# Designing a Helical Binder Against an Acidic, Greasy Carrier Protein Surface

The target is a carrier domain-containing protein from Actinomycetes, possibly one domain of a longer chain. Carrier proteins of this kind hold reaction intermediates on a flexible arm attached to a conserved serine.

Target sequence: MTMNGSQQVGTDVTATMIAALAQLLNRDAATIDANSRLFEDLGIDSTGVLELLMQLEAELDVEFDAETLEPNDFETVGALAAYVAKEAAA

The site poses a mixed problem. Phe39, Leu50, Met54, Leu69, Pro71 and Phe74 of the target offer nonpolar surface, but acidic residues surround them, including Glu57, Asp61, Glu63, Glu67 and Glu70. Ser46 and Thr47 add a small polar patch. A binder must cover the greasy parts while giving the charged and polar groups suitable partners.

The starting design was a 94-residue minibinder that met the target mainly through its second helix, with further contacts from its first helix, two strands and a loop near its C-terminus.

Starting design: SNIVLKYFRKLIKLMKKARRPNLSPEEQFNIAVEEVKSQKELVKHILEGEYGDLYTEIKEVKEGNKTFYDIEIVDYDAPSGKPQTLRFRVLKKQ

All the effects on binding described here, like the structures, were computed by a prediction model; none was measured in a laboratory.

## 1. p.Glu35Thr

The substitution p.Glu35Thr, in the second helix, appeared to impair predicted binding to the target. Glu35 had touched target Ser46, Thr47 and Leu50, and its side chain had hydrogen-bonded to both the side chain and the backbone of Thr47. Thr35 kept only the contact with Leu50. The likely reason is that the shorter, uncharged side chain could not replace those hydrogen bonds. The starting design remained the best design so far.

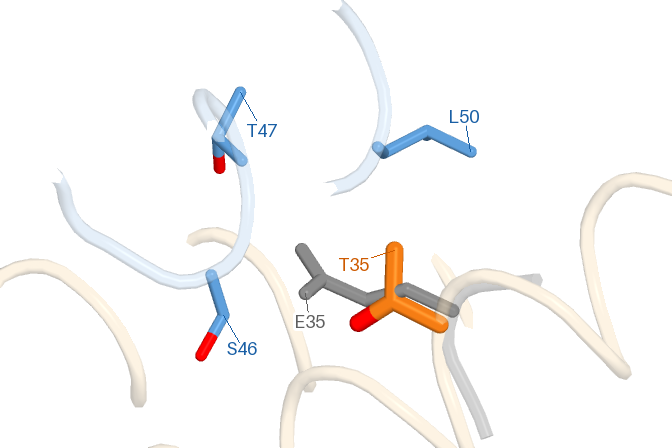
Close-up of p.Glu35Thr with target residues Ser46, Thr47 and Leu50; the old side chain is gray, the new one orange and the target's residues blue. In every panel, a dashed line is a polar contact in that particular model; a bond that most other predictions lack is treated as absent in the text.

## 2. p.Ala18Ser, p.Gln39Ala and p.Lys93Arg

With p.Ala18Ser, p.Gln39Ala and p.Lys93Arg together, the predicted hold of the binder on the target tightened. In the first helix, Ala18 had made only marginal contact; Ser18 hydrogen-bonded to the backbone of target Ser46 and Thr47. In the second helix, Ala39 kept Leu50 but gave up Met54. In the C-terminal loop, Lys93 had paired with Glu63, whereas Arg93 formed a salt bridge with Asp61 and a hydrogen bond to the backbone of Val62. The added polar contacts may have outweighed the lost one, but the three effects cannot be separated. All three substitutions were carried forward.

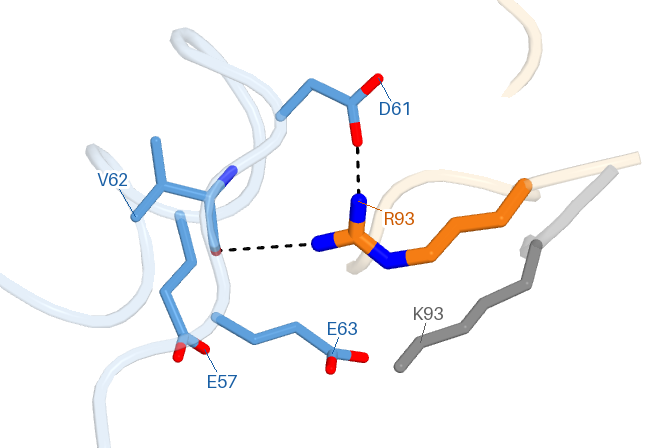
Close-up of p.Lys93Arg with target residues Glu57, Asp61, Val62 and Glu63.

## 3. p.Phe29Ala

The predicted grip of the p.Phe29Ala variant on the target tightened. Phe29, in the second helix, had rested against target Leu69, Glu70, Pro71 and Phe74; Ala29 kept only Pro71 and Phe74. Nearby, binder Val33 gained Glu70 and Pro71, and Pro25 gained Phe39, while Val36 lost Ala66. A plausible reading is that the smaller side chain let its neighbors sit closer to the target. The substitution was carried forward.

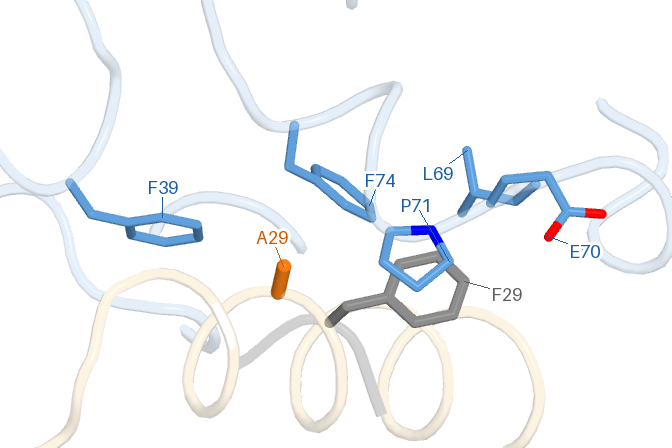
Close-up of p.Phe29Ala with target residues Phe39, Leu69, Glu70, Pro71 and Phe74.

## 4. p.Ala29Ile

Relative to the best design so far, p.Ala29Ile made the predicted interaction with the target weaker. Ile29 kept Pro71 and Phe74 and added Phe39, so its own contacts grew. Elsewhere, Pro25 lost Phe39, and Val33 lost Glu70 and Pro71. The bulkier side chain probably displaced those neighbors, costing more than it gained. Ala29 was retained.

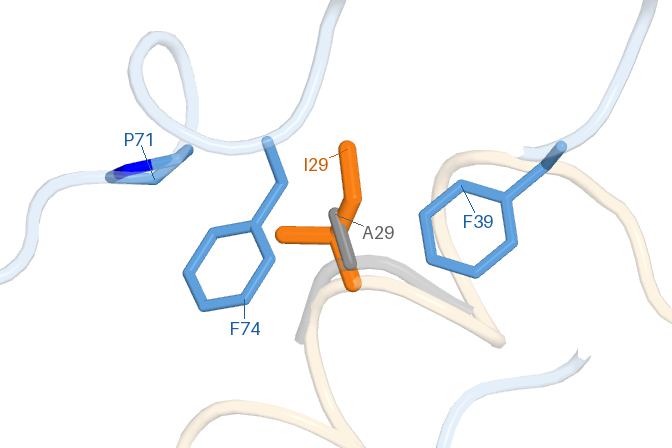
Close-up of p.Ala29Ile with target residues Phe39, Pro71 and Phe74.

## 5. p.Ser18Asn, p.Lys66Ser and p.Arg93His

Together, p.Ser18Asn, p.Lys66Ser and p.Arg93His appeared to impair binding to the target severely, as modelled. Asn18 did well locally, with hydrogen bonds to Asp45 and Ser46. Ser66, on the second strand, lost the hydrogen bond that Lys66 had made to the backbone of Glu59, and His93 lost the salt bridge with Asp61 and all but slight contact with the loop. Losing two basic side chains beside an acidic surface is a reasonable explanation, though neither loss was tested alone. None of the three was kept.

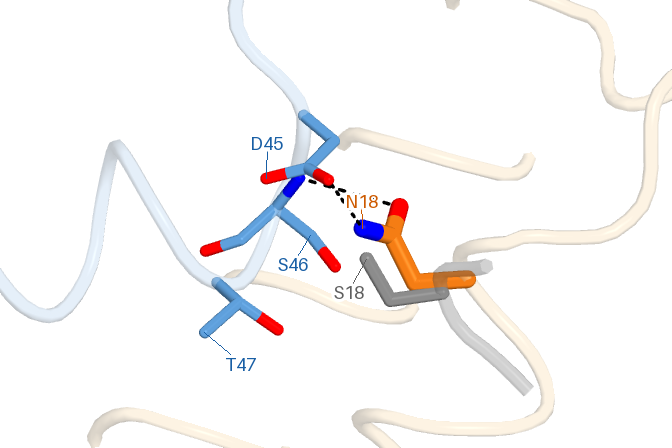
Close-up of p.Ser18Asn with target residues Asp45, Ser46 and Thr47.

## 6. p.Lys37His, p.Phe68Leu and p.Leu91Met

With p.Lys37His, p.Phe68Leu and p.Leu91Met, the predicted hold of the binder on the target loosened greatly, and the model no longer placed the binder reliably. Lys37, in the second helix, had formed a salt bridge with Glu67 and lain against Ala66. Phe68 and Leu91, on neighboring strands, had both touched Ala58. Histidine is a less dependable positive charge than lysine, which may have mattered, but the cause cannot be assigned to one substitution. The earlier residues stayed.

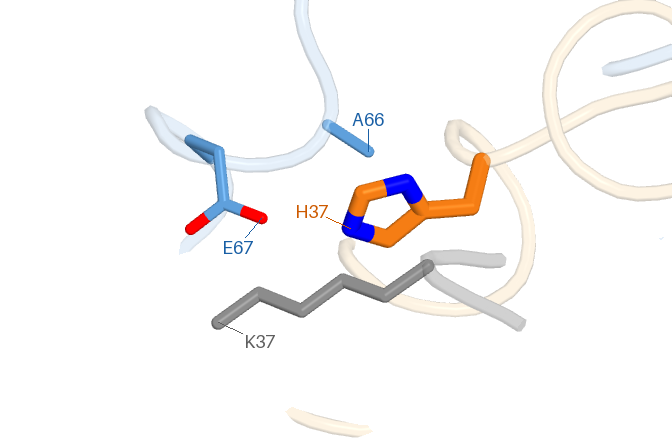
Close-up of p.Lys37His, laid onto the earlier design's pose, with target residues Ala66 and Glu67.

## 7. p.Val33His

The predicted grip of the p.Val33His variant on the target loosened greatly. Val33, in the second helix, had contacted Glu70, Pro71 and Phe74. His33 held no lasting contact, the binder shifted, and hydrogen bonds from Ser18 to Thr47 and from Glu35 to Ser46 disappeared. A polar ring is probably a poor substitute for a compact nonpolar side chain beside Pro71 and Phe74. Val33 was retained.

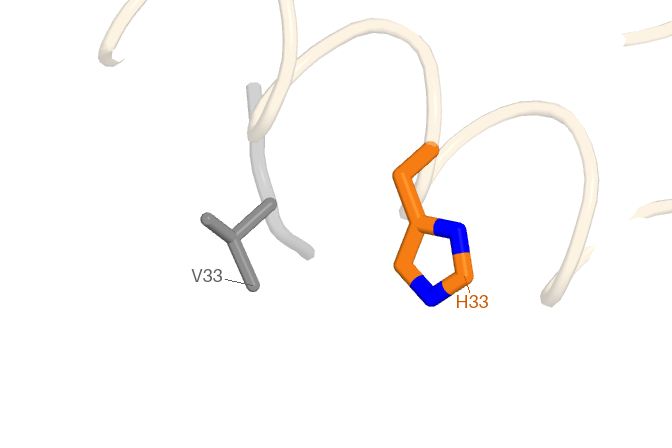
Close-up of p.Val33His, with the old binder laid onto the new pose and no target residue close enough to be drawn.

## 8. p.Leu11Val, p.Gln28Tyr and p.Phe88Ile

Relative to the best design so far, p.Leu11Val, p.Gln28Tyr and p.Phe88Ile together made the predicted interaction with the target much weaker. Tyr28, in the second helix, kept Phe39, added Asp45 and Ser46, and hydrogen-bonded to the backbone of Ile44 and Asp45. Ile88, on the third strand, lost the contact Phe88 had made with Met54, and Leu11 had contributed little to begin with. The whole binder shifted, so local gains at Tyr28 did not secure the interface. Which substitution drove the shift is unclear, and none was kept.

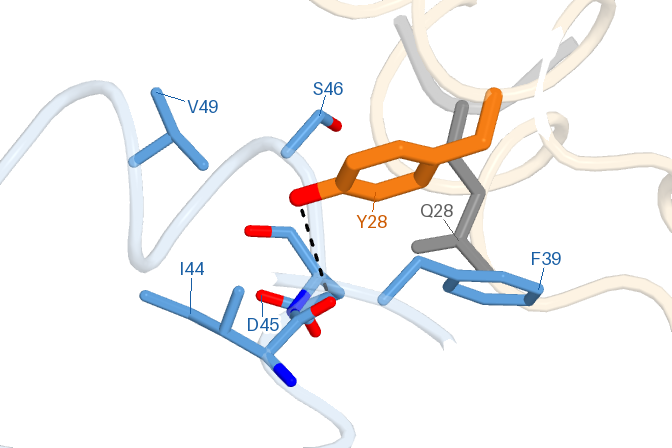
Close-up of p.Gln28Tyr with target residues Phe39, Ile44, Asp45, Ser46 and Val49.

## 9. p.Ser18Gln, p.Pro25Met and p.Ala32Asn

The variant carrying p.Ser18Gln, p.Pro25Met and p.Ala32Asn appeared to impair predicted binding to the target severely, and its placement was unreliable. Ser18 had hydrogen-bonded to Thr47, Pro25 had covered Phe39 and Glu40, and Ala32 had fitted against Ser46 and Phe74. All three replacements are larger, so crowding is possible, but the result does not show where. The best design so far was unchanged.

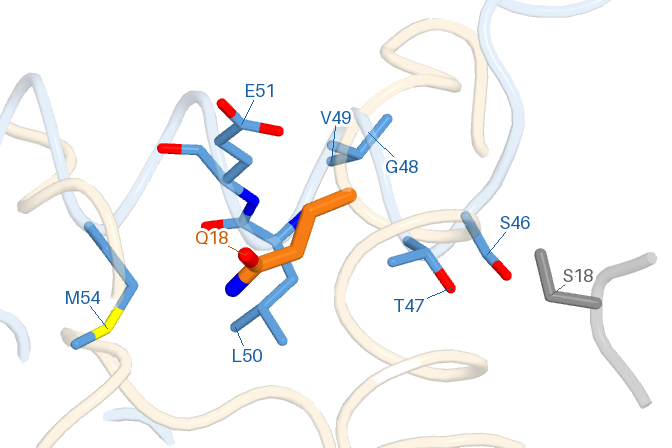
Close-up of p.Ser18Gln, laid onto the earlier design's pose, with target residues Ser46, Thr47, Gly48, Val49, Leu50, Glu51 and Met54.

## 10. p.Asn30Tyr

With p.Asn30Tyr, the predicted hold of the binder on the target was essentially unchanged. Asn30, in the second helix, had only grazed Pro71, while Tyr30 lay against it more fully. An aromatic ring beside a proline is reasonable chemistry, but one extra contact at the margin apparently added little. The substitution was not carried forward.

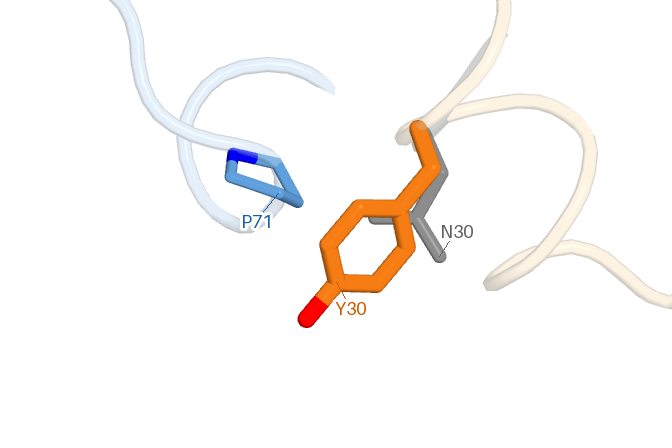
Close-up of p.Asn30Tyr with target residue Pro71.

## 11. p.Gln28Ser, p.Ala32Gly and p.Arg93Tyr

The predicted grip of the p.Gln28Ser, p.Ala32Gly and p.Arg93Tyr variant on the target loosened greatly, with no dependable placement. Gln28 had touched Phe39, Ala32 had touched Ser46 and Phe74, and Arg93 had paired with Asp61 while hydrogen-bonding to the backbone of Val62. Tyrosine carries no positive charge to answer Asp61, one likely contributor among three changes. All three were dropped.

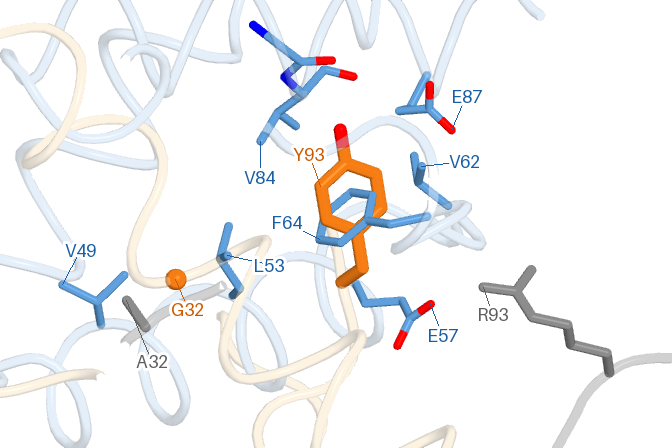
Close-up of p.Arg93Tyr and p.Ala32Gly, laid onto the earlier design's pose, with target residues including Val49, Leu53, Glu57, Val62 and Phe64.

## 12. p.Val33Pro, p.Glu35Gln and p.Val36Thr

Relative to the best design so far, p.Val33Pro, p.Glu35Gln and p.Val36Thr together made the predicted interaction with the target much weaker, and the model found no trustworthy placement. These neighbors in the second helix had covered Glu70, Pro71 and Phe74 (Val33), bonded to Ser46 and Thr47 (Glu35), and touched Leu50 and Leu69 (Val36). Proline tends to disrupt the middle of a helix, so it is a natural suspect, though not an isolated one. The original trio stayed.

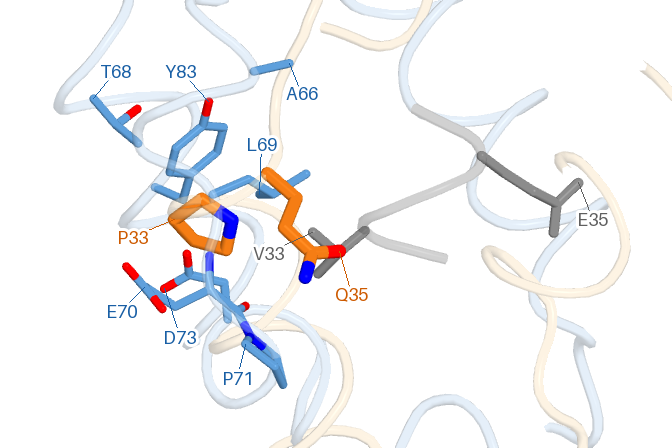
Close-up of p.Glu35Gln and p.Val33Pro, laid onto the earlier design's pose, with target residues including Ala66, Leu69, Glu70 and Pro71.

## 13. p.Glu35Lys

The substitution p.Glu35Lys appeared to impair predicted binding to the target severely. Lys35 still hydrogen-bonded to the side chains of Ser46 and Thr47, but lost the bond to the backbone of Thr47. The binder shifted, and contacts by Ser18, Pro25 and Leu91 were lost. The reversed charge probably suits this spot poorly, although the local contacts alone do not explain so large an effect. Glu35 was retained.

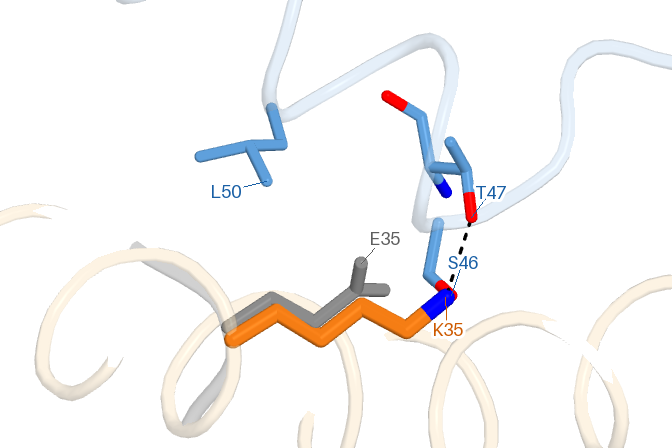
Close-up of p.Glu35Lys with target residues Ser46, Thr47 and Leu50.

## 14. p.Lys40Glu

With p.Lys40Glu, the predicted hold of the binder on the target loosened greatly, and its placement became unreliable. Lys40, in the second helix, had formed a salt bridge with Glu57, hydrogen-bonded to the backbone of Phe64 and rested against Ala66. Glutamate would put a negative charge near Glu57, so repulsion probably replaced attraction. Lys40 was retained.

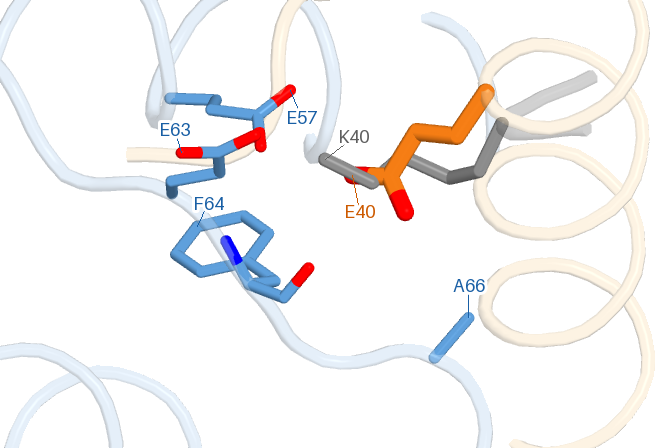
Close-up of p.Lys40Glu, laid onto the earlier design's pose, with target residues Glu57, Glu63, Phe64 and Ala66.

## 15. p.Met15Ser, p.Ala29Lys and p.Lys37Trp

The predicted grip of the p.Met15Ser, p.Ala29Lys and p.Lys37Trp variant on the target loosened greatly. Lys29 gained a salt bridge with Glu75, and binder Arg19 gained one with Asp45. Against that, Ser15 nearly lost Thr47, Trp37 lost the salt bridge with Glu67, and the binder shifted. New charge pairs evidently did not compensate in the model, but the damage cannot be traced to one substitution. None was kept.

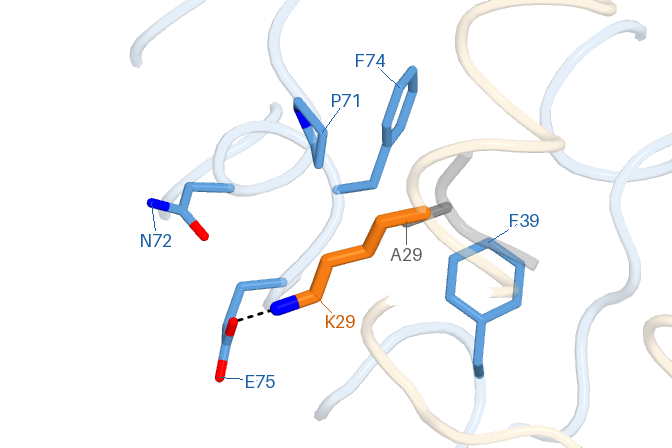
Close-up of p.Ala29Lys with target residues Phe39, Pro71, Asn72, Phe74 and Glu75.

## 16. p.Gln28Leu, p.Ile31Val and p.Ala32Glu

Relative to the best design so far, p.Gln28Leu, p.Ile31Val and p.Ala32Glu together made the predicted interaction with the target much weaker, again without a reliable placement. Gln28 had touched Phe39, Ile31 had touched Ser46, and Ala32 had fitted against Ser46 and Phe74. A larger, charged side chain at position 32 would probably sit badly beside Phe74, but its share of the loss is unknown. All three changes were discarded.

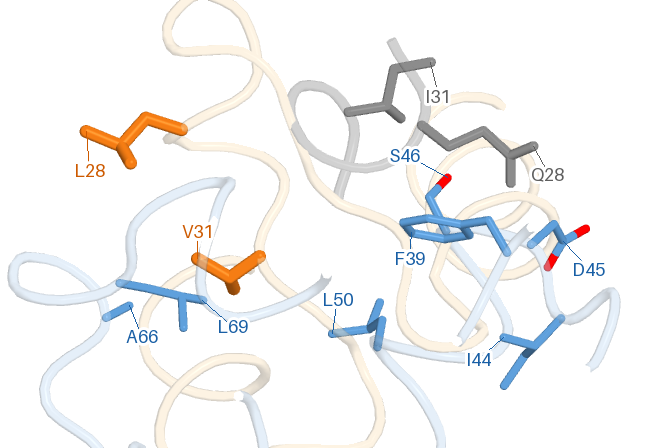
Close-up of p.Gln28Leu and p.Ile31Val, laid onto the earlier design's pose, with target residues including Phe39, Ser46, Leu50 and Leu69.

## 17. p.Val33Lys

The substitution p.Val33Lys appeared to impair predicted binding to the target severely. Lys33 held no lasting contact with Glu70, Pro71 or Phe74, and the binder adopted a different placement. Although Glu70 is acidic, a long charged side chain probably could not replace valine's nonpolar contacts here. Val33 was retained.

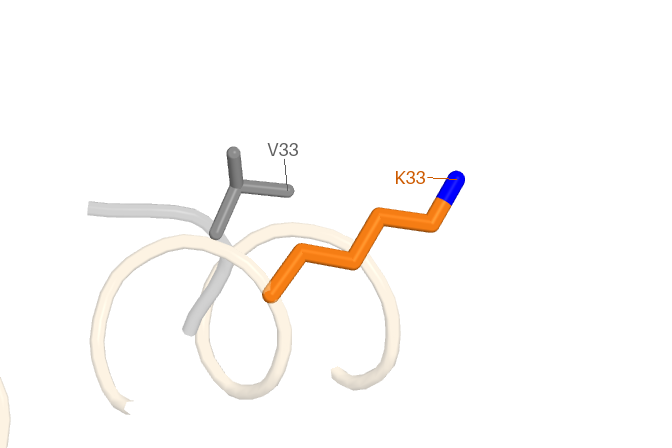
Close-up of p.Val33Lys, with the old binder laid onto the new pose and no target residue close enough to be drawn.

## The best design overall

The best design overall was the one reached with p.Phe29Ala, which also carried p.Ala18Ser, p.Gln39Ala and p.Lys93Arg. Its predicted binding was far better than the starting design's, and the model placed it confidently.

Final design: SNIVLKYFRKLIKLMKKSRRPNLSPEEQANIAVEEVKSAKELVKHILEGEYGDLYTEIKEVKEGNKTFYDIEIVDYDAPSGKPQTLRFRVLKRQ

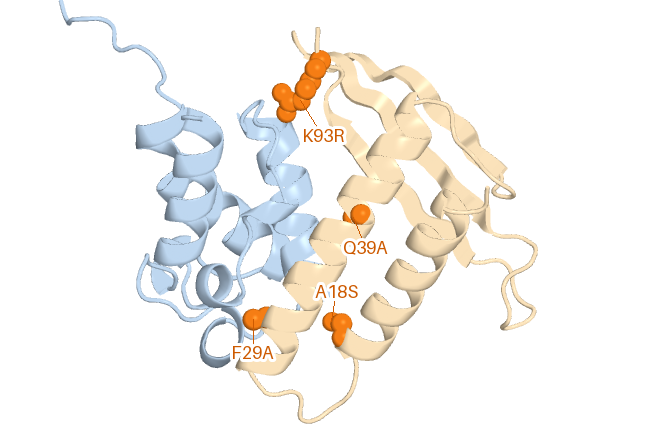
The whole final complex, with the target pale blue, the binder pale orange and the side chains that differ from the start shown as orange spheres.

## What this target wants from a binder

The predictions favor a second helix that combines small or compact nonpolar side chains with a few well-placed charges. Position 33 calls for valine beside Pro71 and Phe74: histidine and lysine each failed there in the model on their own. Position 29 favors alanine over phenylalanine or isoleucine, apparently because neighboring residues then make better contact.

Position 35 favors glutamate facing Ser46 and Thr47; threonine was predicted to be worse, and lysine much worse. Position 40 needs a positive charge for Glu57, and reversing it is best avoided. Lys37, facing Glu67, looks worth keeping for the same reason, though it was changed only alongside other residues.

Other lessons are less certain. Ser18 near Thr47 and Arg93 at Asp61 belong to the best design, but arrived together with Ala39, and their replacements were also tested in groups. Lys66, Ala32 and Phe88 likewise merit caution rather than firm rules. Position 30 seems tolerant, since tyrosine there changed little.

Above all, the predictions warn against judging a substitution by its own new contacts. Ile29 gained one and still weakened the modelled interface, because its neighbors lost more.